# Fitting a minibinder to a RelE/ParE family toxin

How does a small protein hold on to a surface that is partly greasy and partly charged? This site, on a type II toxin-antitoxin RelE/ParE family toxin from Veillonella caviae, has hydrophobic strands bordered by loops rich in acids, bases and amides. A binder must cover the nonpolar patches while accommodating the polar groups around them.

Target sequence: MDTYKIERSDGFNNELQRHIWYIATQFSRDTAYKVLEKIEHSIMNLQYYPFMGAELKAKEIHTQNLRVLILEKLIIFYLVSEVTTTVHLISILDQRQDYENTLNGL

Starting binder, 91 residues: MESFEEVFKKALKSKNAKEILRFLLDAYSEKEEGDDFSEVAEQLLKMVEESPQPEAFAVKIMRILYLVFKELFEKYPEVLEEFRKFVEENQ

Predicted complex (target, then binder):
Amino acid sequence: MDTYKIERSDGFNNELQRHIWYIATQFSRDTAYKVLEKIEHSIMNLQYYPFMGAELKAKEIHTQNLRVLILEKLIIFYLVSEVTTTVHLISILDQRQDYENTLNGL
Amino acid sequence: MESFEEVFKKALKSKNAKEILRFLLDAYSEKEEGDDFSEVAEQLLKMVEESPQPEAFAVKIMRILYLVFKELFEKYPEVLEEFRKFVEENQ
Repeated sequence: MDTYKIERSDGFNNELQRHIWYIATQFSRDTAYKVLEKIEHSIMNLQYYPFMGAELKAKEIHTQNLRVLILEKLIIFYLVSEVTTTVHLISILDQRQDYENTLNGL
Repeated sequence: MESFEEVFKKALKSKNAKEILRFLLDAYSEKEEGDDFSEVAEQLLKMVEESPQPEAFAVKIMRILYLVFKELFEKYPEVLEEFRKFVEENQ
């Protein structure tokens, strides 16, 4: 069975680290570890099932293959490149986490 | 007339970012009639509503979907004027 390569952006890695640190400090290290294992397991599944996340592409707008994988209260945004057989992890959001209302630089 | 980028920057700073995200997802669904898109959009909006900070969560989602919305308005420029007015009303 062919598997897809997983590539993680620096942004994704930073967001994941912030999420895990938040859980470790607000709940426990044990809880943070369990959450991290669940996330990493889901990422591992994308190697075998890269298209399992729902697509955010309309029929007539066709410049990217953005997909979302929803894990209870987490959303992983990712792209699939069939040409390079690679899953590109773009961002991970936690519904529960405190986010800044104003973003600098667009 | 303001560019998409200028309007979108205002949207990201709005106190009503949740309603702006709803507008964008509804506009996208209406223009493209994507088969599975409306189900994903509904799921994202439900997560926003259930978030302890819905406006901040909406801003994050809008930022990630920037290129999706940019392409929508490039294809349907008339929707950009509707979006601009909506953002103005929801500052």

All structures and binding effects here are computed rather than measured, and they may be mistaken. Each variant is made from, and compared with, the best design so far, called the working design.

## S51N

What happens when binder Ser51, a loop residue hydrogen-bonded to the backbone of target Gln95, becomes asparagine?

The ranking hardly moves, and serine stays. Asn51 bonds to the backbones of both Gln95 and Gln97 on the target, but the binder shifts and trades other contacts, perhaps cancelling any benefit.

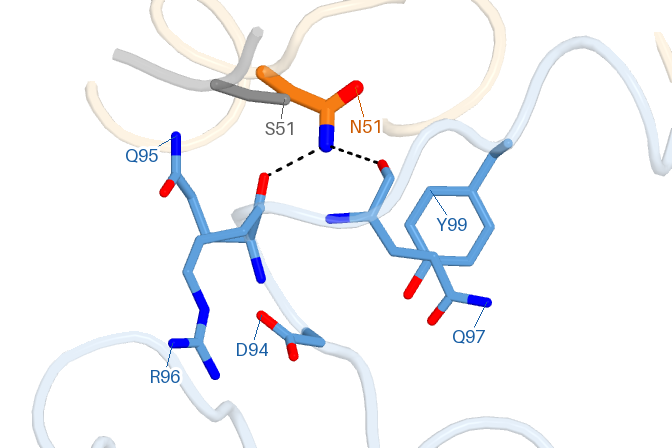
S51N near target Gln95 and Gln97, with the old side chain gray, the new one orange and target residues blue. Only one of the repeated predictions is pictured each time, with dashes for its possible hydrogen bonds; the discussion ignores those that don't recur across predictions.

## L12Q/F57S

Binder Leu12 has no lasting target contact, while Phe57 in helix 4 rests against target Ile75, Leu93, Asp94, Gln95 and Tyr99. How do glutamine and serine fare in their places?

This variant ranks lower. Gln12 stays off the interface, Ser57 only grazes target Tyr99, and the binder moves. Losing the ring's broad contact is the likely cause, though L12Q could affect the fold.

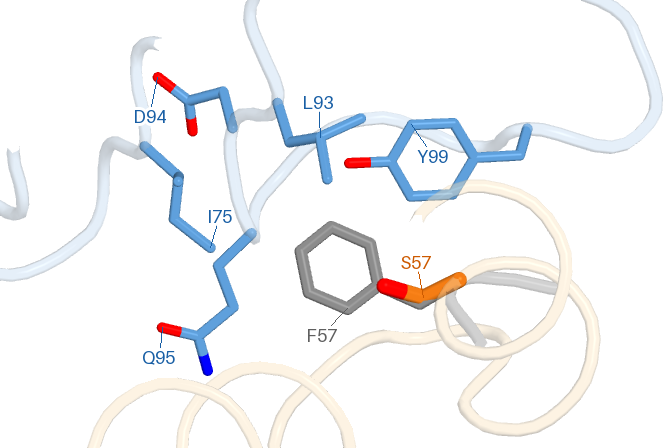
F57S among target Ile75, Leu93, Asp94, Gln95 and Tyr99.

## I61L/R63L

In binder helix 4, Ile61 brushes target Leu93 and Arg63 has no steady partner. What if both become leucine?

Predicted affinity is far lower. Binder Leu61 reaches target Phe77 and Leu63 reaches target Leu106, while binder Phe57 loses touch with target Asp94. These contacts do not explain so large a drop.

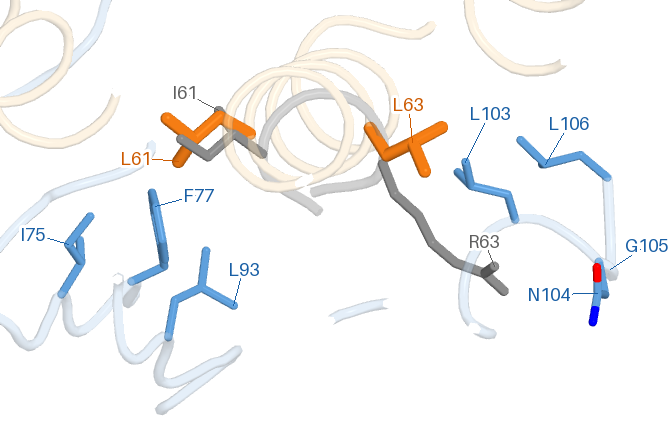
I61L/R63L near target Phe77, Leu93 and Leu106.

## S51A/R84E

What comes of removing binder Ser51's hydroxyl, with its bond to target Gln95, and reversing the charge of Arg84, off the interface in helix 5?

The prediction is essentially unchanged, and neither mutation is kept. Ala51 only skims Gln95, Glu84 finds no partner, and the binder settles differently. The serine's hydrogen bond appears dispensable.

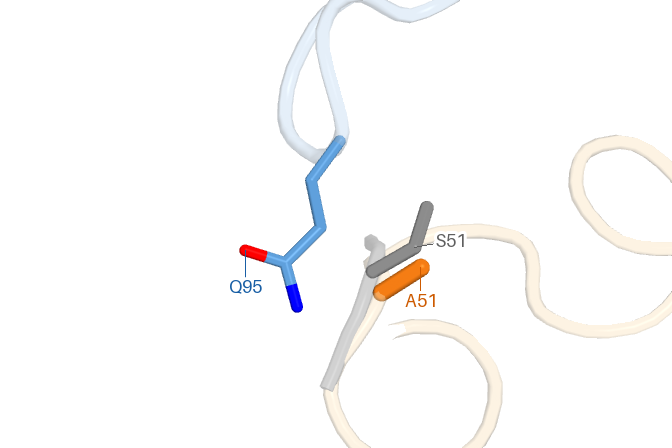
S51A beside target Gln95.

## E33A/V40N

Binder Glu33, in a loop, lightly touches target Lys59, and Val40 in helix 3 sits on target Leu56 and Val68. How do alanine and asparagine compare?

They come out behind in the prediction. The binder shifts, Ala33 has no steady contact, and Asn40 meets target Ala54 instead. An amide probably suits this greasy patch poorly, although the two mutations are not separated.

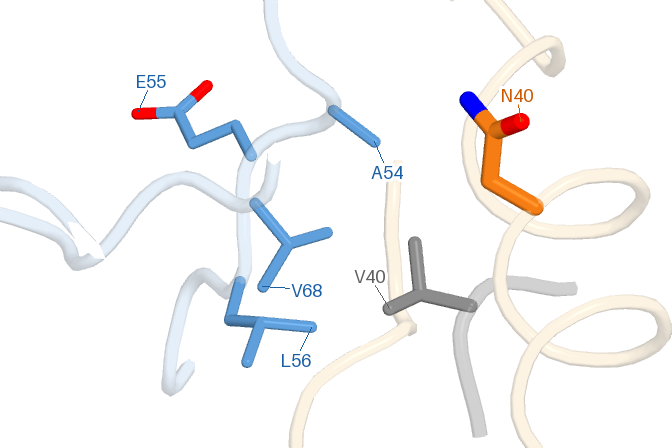
V40N near target Ala54, Leu56 and Val68.

## E32A/F57Y

Binder Glu32 in helix 2 touches target Ala58, Glu60 and Ile61 and bonds to the Glu60 backbone. What follows when it becomes alanine and binder Phe57, with its broad contact around target Leu93, becomes tyrosine?

The variant is predicted to bind more weakly. In a shifted pose, Ala32 grazes target Lys57 and Ala58, and Tyr57 retains only target Gln95. The added hydroxyl may not fit, but either mutation could be responsible.

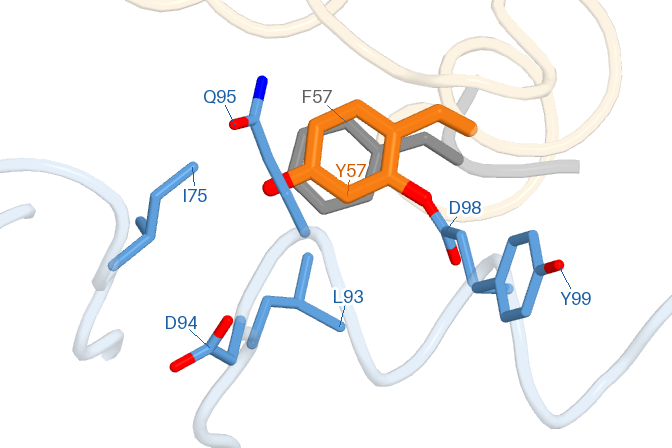
F57Y among target Ile75, Leu93, Gln95 and Tyr99.

## E32F

What does phenylalanine do in place of binder Glu32, which lies along target Ala58, Glu60 and Ile61?

It ranks higher, and E32F enters the working design. Phe32 leans on target Lys57, binder Tyr28 gains a bond to that lysine's backbone, and binder Leu44 reaches target Ile70. Replacing an acid near target Glu60 with a large uncharged group may let this loop sit more comfortably.

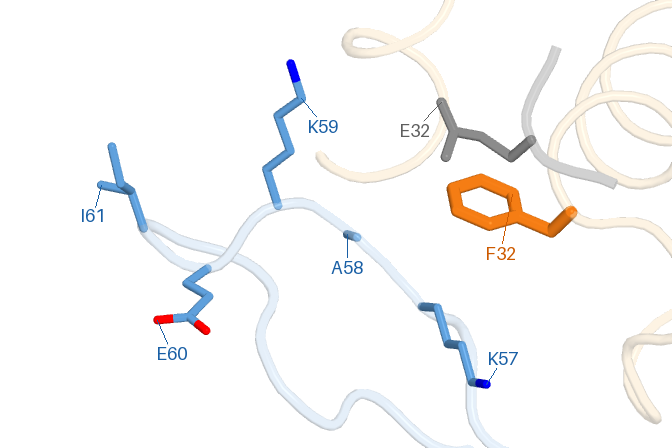
E32F beside the target loop from Lys57 to Ile61.

## Q53N

Binder Gln53, in the loop before helix 4, rests against target Asp98. What if it is one methylene shorter?

Predicted affinity is higher, so Q53N is carried forward. Asn53 hydrogen-bonds to target Asp98 and Glu100, although binder Ser51 gives up its backbone bond to target Gln95. The shorter amide may be easier to hold between the two acids.

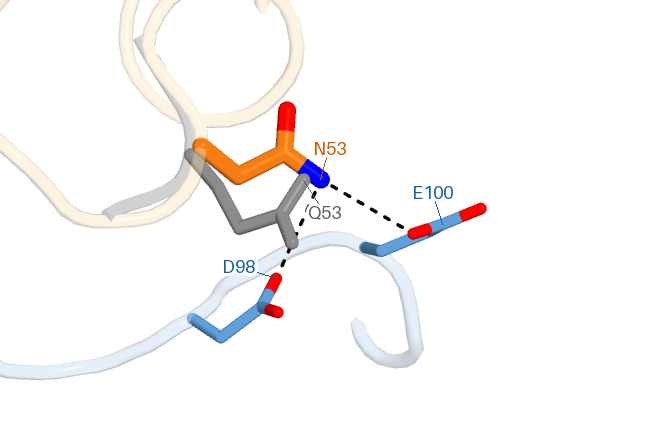
Q53N with target Asp98 and Glu100.

## V40I

Binder Val40 now touches target Ala54 and Val68. What difference does isoleucine make?

The variant ranks about level, and valine remains. Ile40 keeps both contacts and adds target Ile70, so the patch seems to accept the extra carbon without rewarding it here.

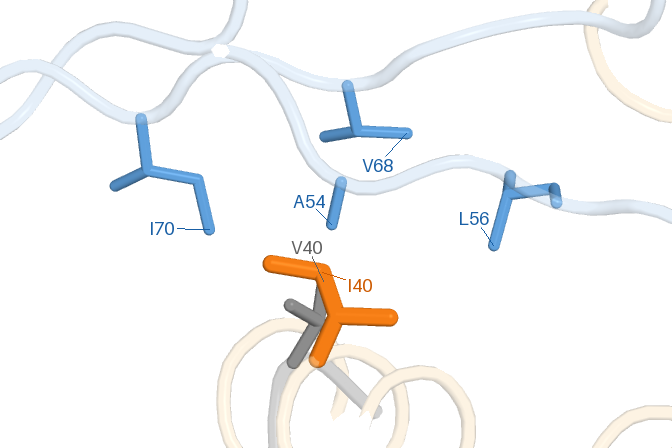
V40I near target Ala54, Val68 and Ile70.

## M47P

Binder Met47 in helix 3 contacts target Ile70, Lys73, Ile75 and Gln95, also bonding to Gln95 through its backbone. How does proline fare there?

It falls far behind in the prediction. Pro47 keeps only target Ile75 and Gln95, and the hydrogen bond disappears. Proline lacks methionine's reach and, having no backbone NH, probably strains the helix too.

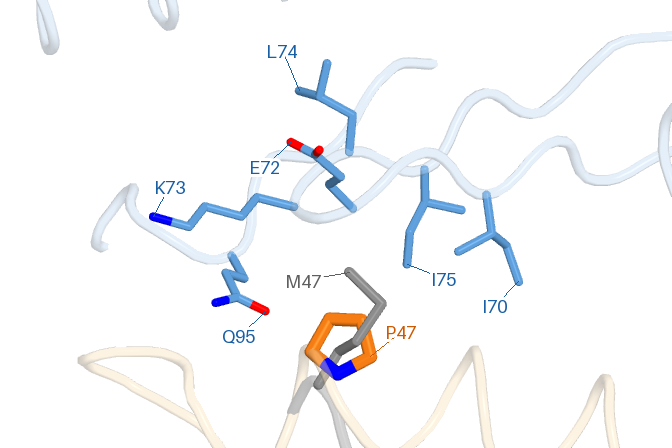
M47P among target Ile70, Lys73, Ile75 and Gln95.

## N53Q/L65F

Binder Asn53 bonds to target Asp98 and Glu100, while Leu65 in helix 4 touches target Leu56 and Phe77. What happens when both grow, to glutamine and phenylalanine?

The pair ranks lower. Gln53 still bonds to both acids, so those bonds alone are not enough. Phe65 loses target Phe77 and the binder shifts. The ring may be too bulky, but the return to glutamine could also account for the loss.

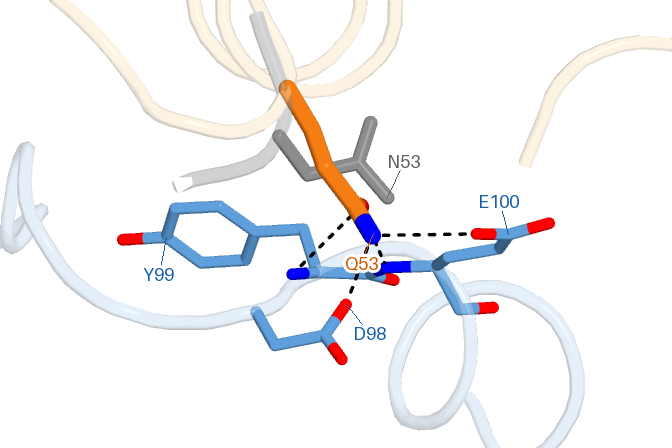
N53Q with target Asp98 and Glu100.

## K60E

Binder Lys60 in helix 4 forms a salt bridge with target Glu15 and lies against target Leu93 and Tyr99. What does reversing its charge do?

Predicted affinity scarcely changes, and lysine is retained. Binder Glu60 loses the bridge but keeps the other two contacts, suggesting that the carbon stem matters more than the charge.

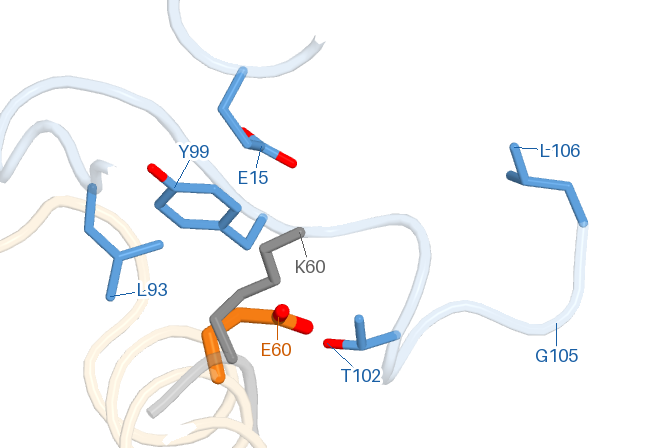
K60E near target Glu15, Leu93 and Tyr99.

## F32Y

Binder Phe32 now only brushes target Lys57 and Ala58. What if it gains a hydroxyl?

The two designs rank alike, so phenylalanine stays. Tyr32 sits more fully against both residues, but its hydroxyl finds no hydrogen-bond partner on the target.

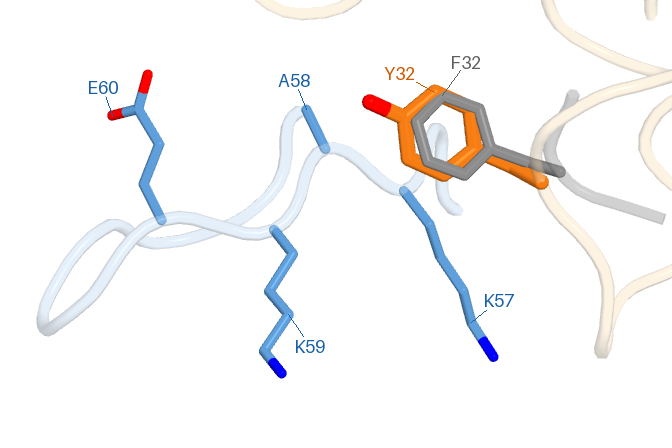
F32Y beside target Lys57 and Ala58.

## E50Q

Binder Glu50 in helix 3 makes glancing contact with target Gln95. How does its neutral counterpart compare?

There is no clear predicted difference, and the mutation is set aside. Gln50 touches Gln95 just as lightly, so charge seems unimportant here.

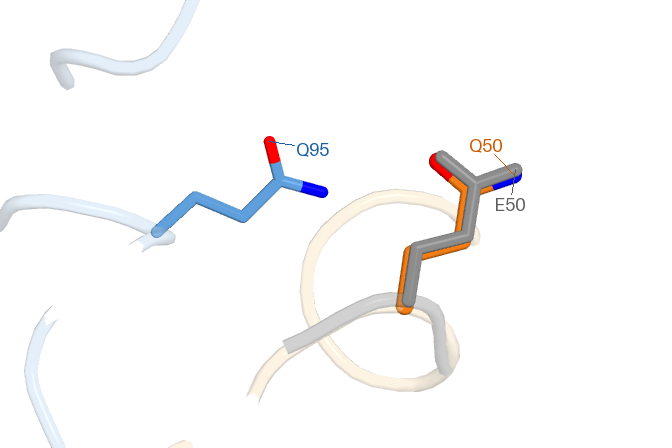
E50Q beside target Gln95.

## F32M

What if methionine replaces the ring of binder Phe32, at the edge of target Lys57 and Ala58?

The prediction comes out even, leaving the working design unchanged. Met32 rests on target Ala58. Since phenylalanine, tyrosine and methionine perform similarly, aromaticity appears unnecessary.

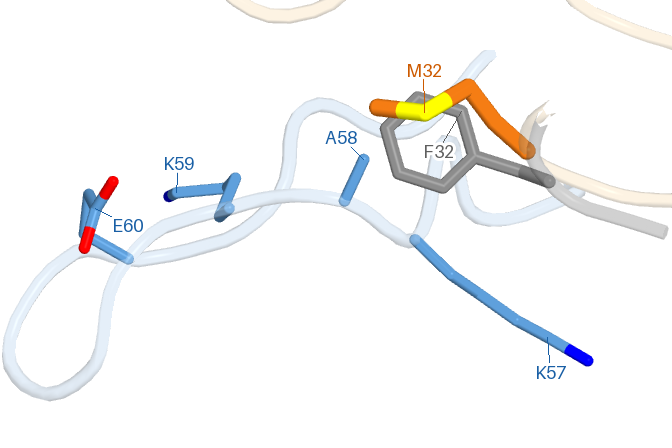
F32M beside target Lys57 and Ala58.

## R63L

Binder Arg63 now touches target Leu106. How does leucine fare as a single mutation?

It ranks about the same and is not adopted. Leu63 has no lasting target contact. This points to I61L, or the pairing, as the source of the earlier large drop, though the working design has changed since then.

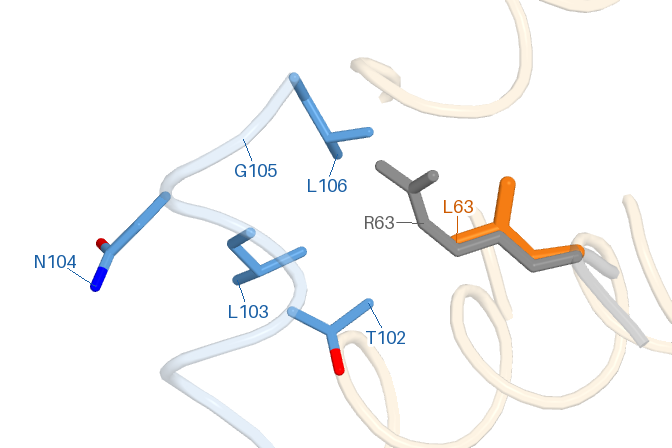
R63L near target Leu103 and Leu106.

## F37L/V40I

In binder helix 3, Phe37 sits on target Leu56, and Val40 on target Ala54 and Val68. What do leucine and isoleucine do together?

This variant is predicted to bind more tightly and becomes the working design. Both residues keep the same partners, and binder Glu71 gains a salt bridge with target Lys59. Because V40I alone made little difference, the gain likely comes from the smaller Leu37 or from how the two fit together.

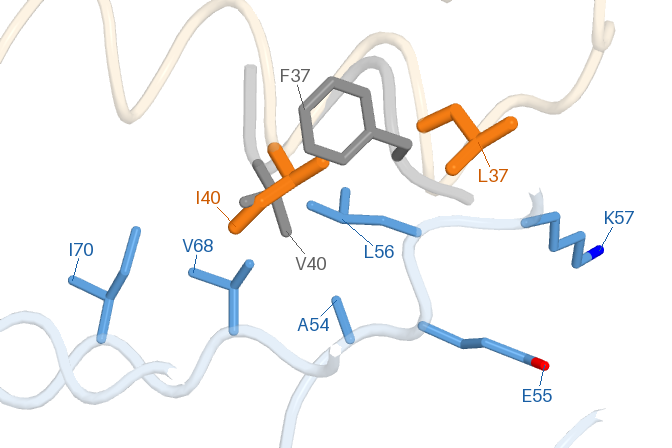
F37L/V40I near target Ala54, Leu56 and Val68.

## Y28E

Binder Tyr28 in helix 2 lies against target Leu56 and Lys57 and bonds to the Lys57 backbone. What happens with glutamate there?

Predicted affinity is lower. Glu28 makes no steady contact, the binder shifts, and binder Leu25 and Leu44 meet target Leu56 instead. Despite the nearby lysines, an acid seems unable to replace the ring's packing and hydrogen bond.

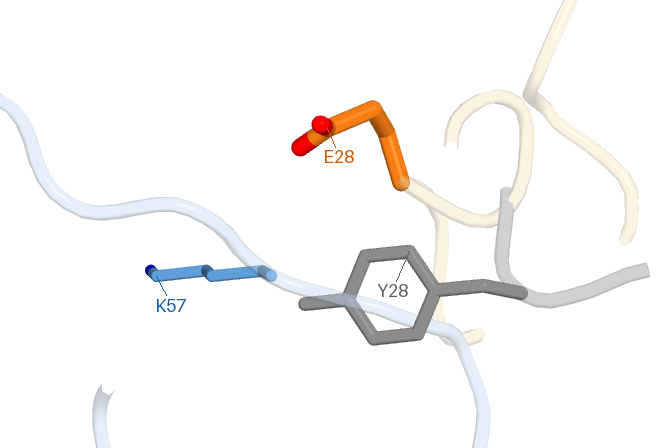
Y28E near target Lys57, with the old binder overlaid on the new pose.

## Y28E/L37F

Binder Tyr28 and Leu37 both touch target Leu56. What if the first becomes glutamate while the second returns to phenylalanine?

The variant ranks far lower. Glu28 again lacks a partner, and Phe37 touches target Leu56 and Lys57. In the shifted pose, binder Ala56 and Val59 lose target Leu103. The steeper fall than with Y28E alone supports a preference for leucine at binder position 37.

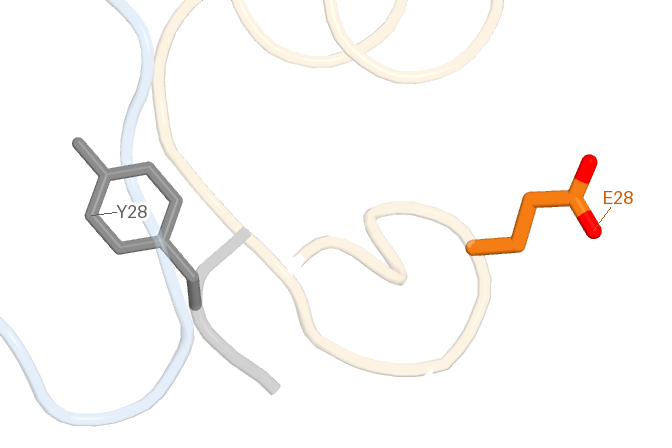
Y28E, with the old binder overlaid on the new pose and no target residue close enough to draw.

## What this target wants from a binder

The best design carries E32F/F37L/V40I/Q53N. It ranks far higher than the starting binder, and its interface is predicted with confidence.

Final sequence: MESFEEVFKKALKSKNAKEILRFLLDAYSEKFEGDDLSEIAEQLLKMVEESPNPEAFAVKIMRILYLVFKELFEKYPEVLEEFRKFVEENQ

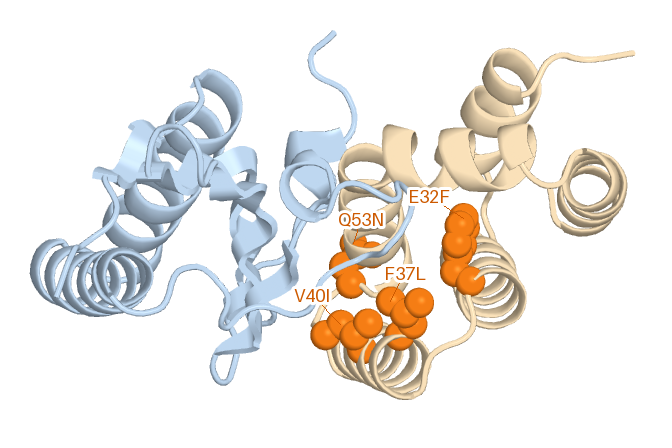
The final complex, with the target pale blue, the binder pale orange and the mutated side chains as orange spheres.

The predictions favor a hydrophobic center, with binder Met47 and Phe57 covering target Ile75 and its neighbors. Binder Leu44, Ile64 and Leu65 extend this surface, though none is varied alone. Around the target's Ala54 to Lys59 loop, they favor binder Tyr28 for packing and a backbone hydrogen bond, a large uncharged residue at 32, and aliphatic Leu37 with Ile40. Facing target Asp98 and Glu100, they favor the short amide of binder Asn53.

Binder positions 50, 51, 60 and 63 tolerate the substitutions tried, and extra contacts alone do not ensure a higher ranking. The clearest things to avoid in the binder are proline at 47 and glutamate at 28. On the weaker evidence of paired mutations, the predictions also discourage serine or tyrosine at 57, asparagine at 40, leucine at 61 and phenylalanine at 65.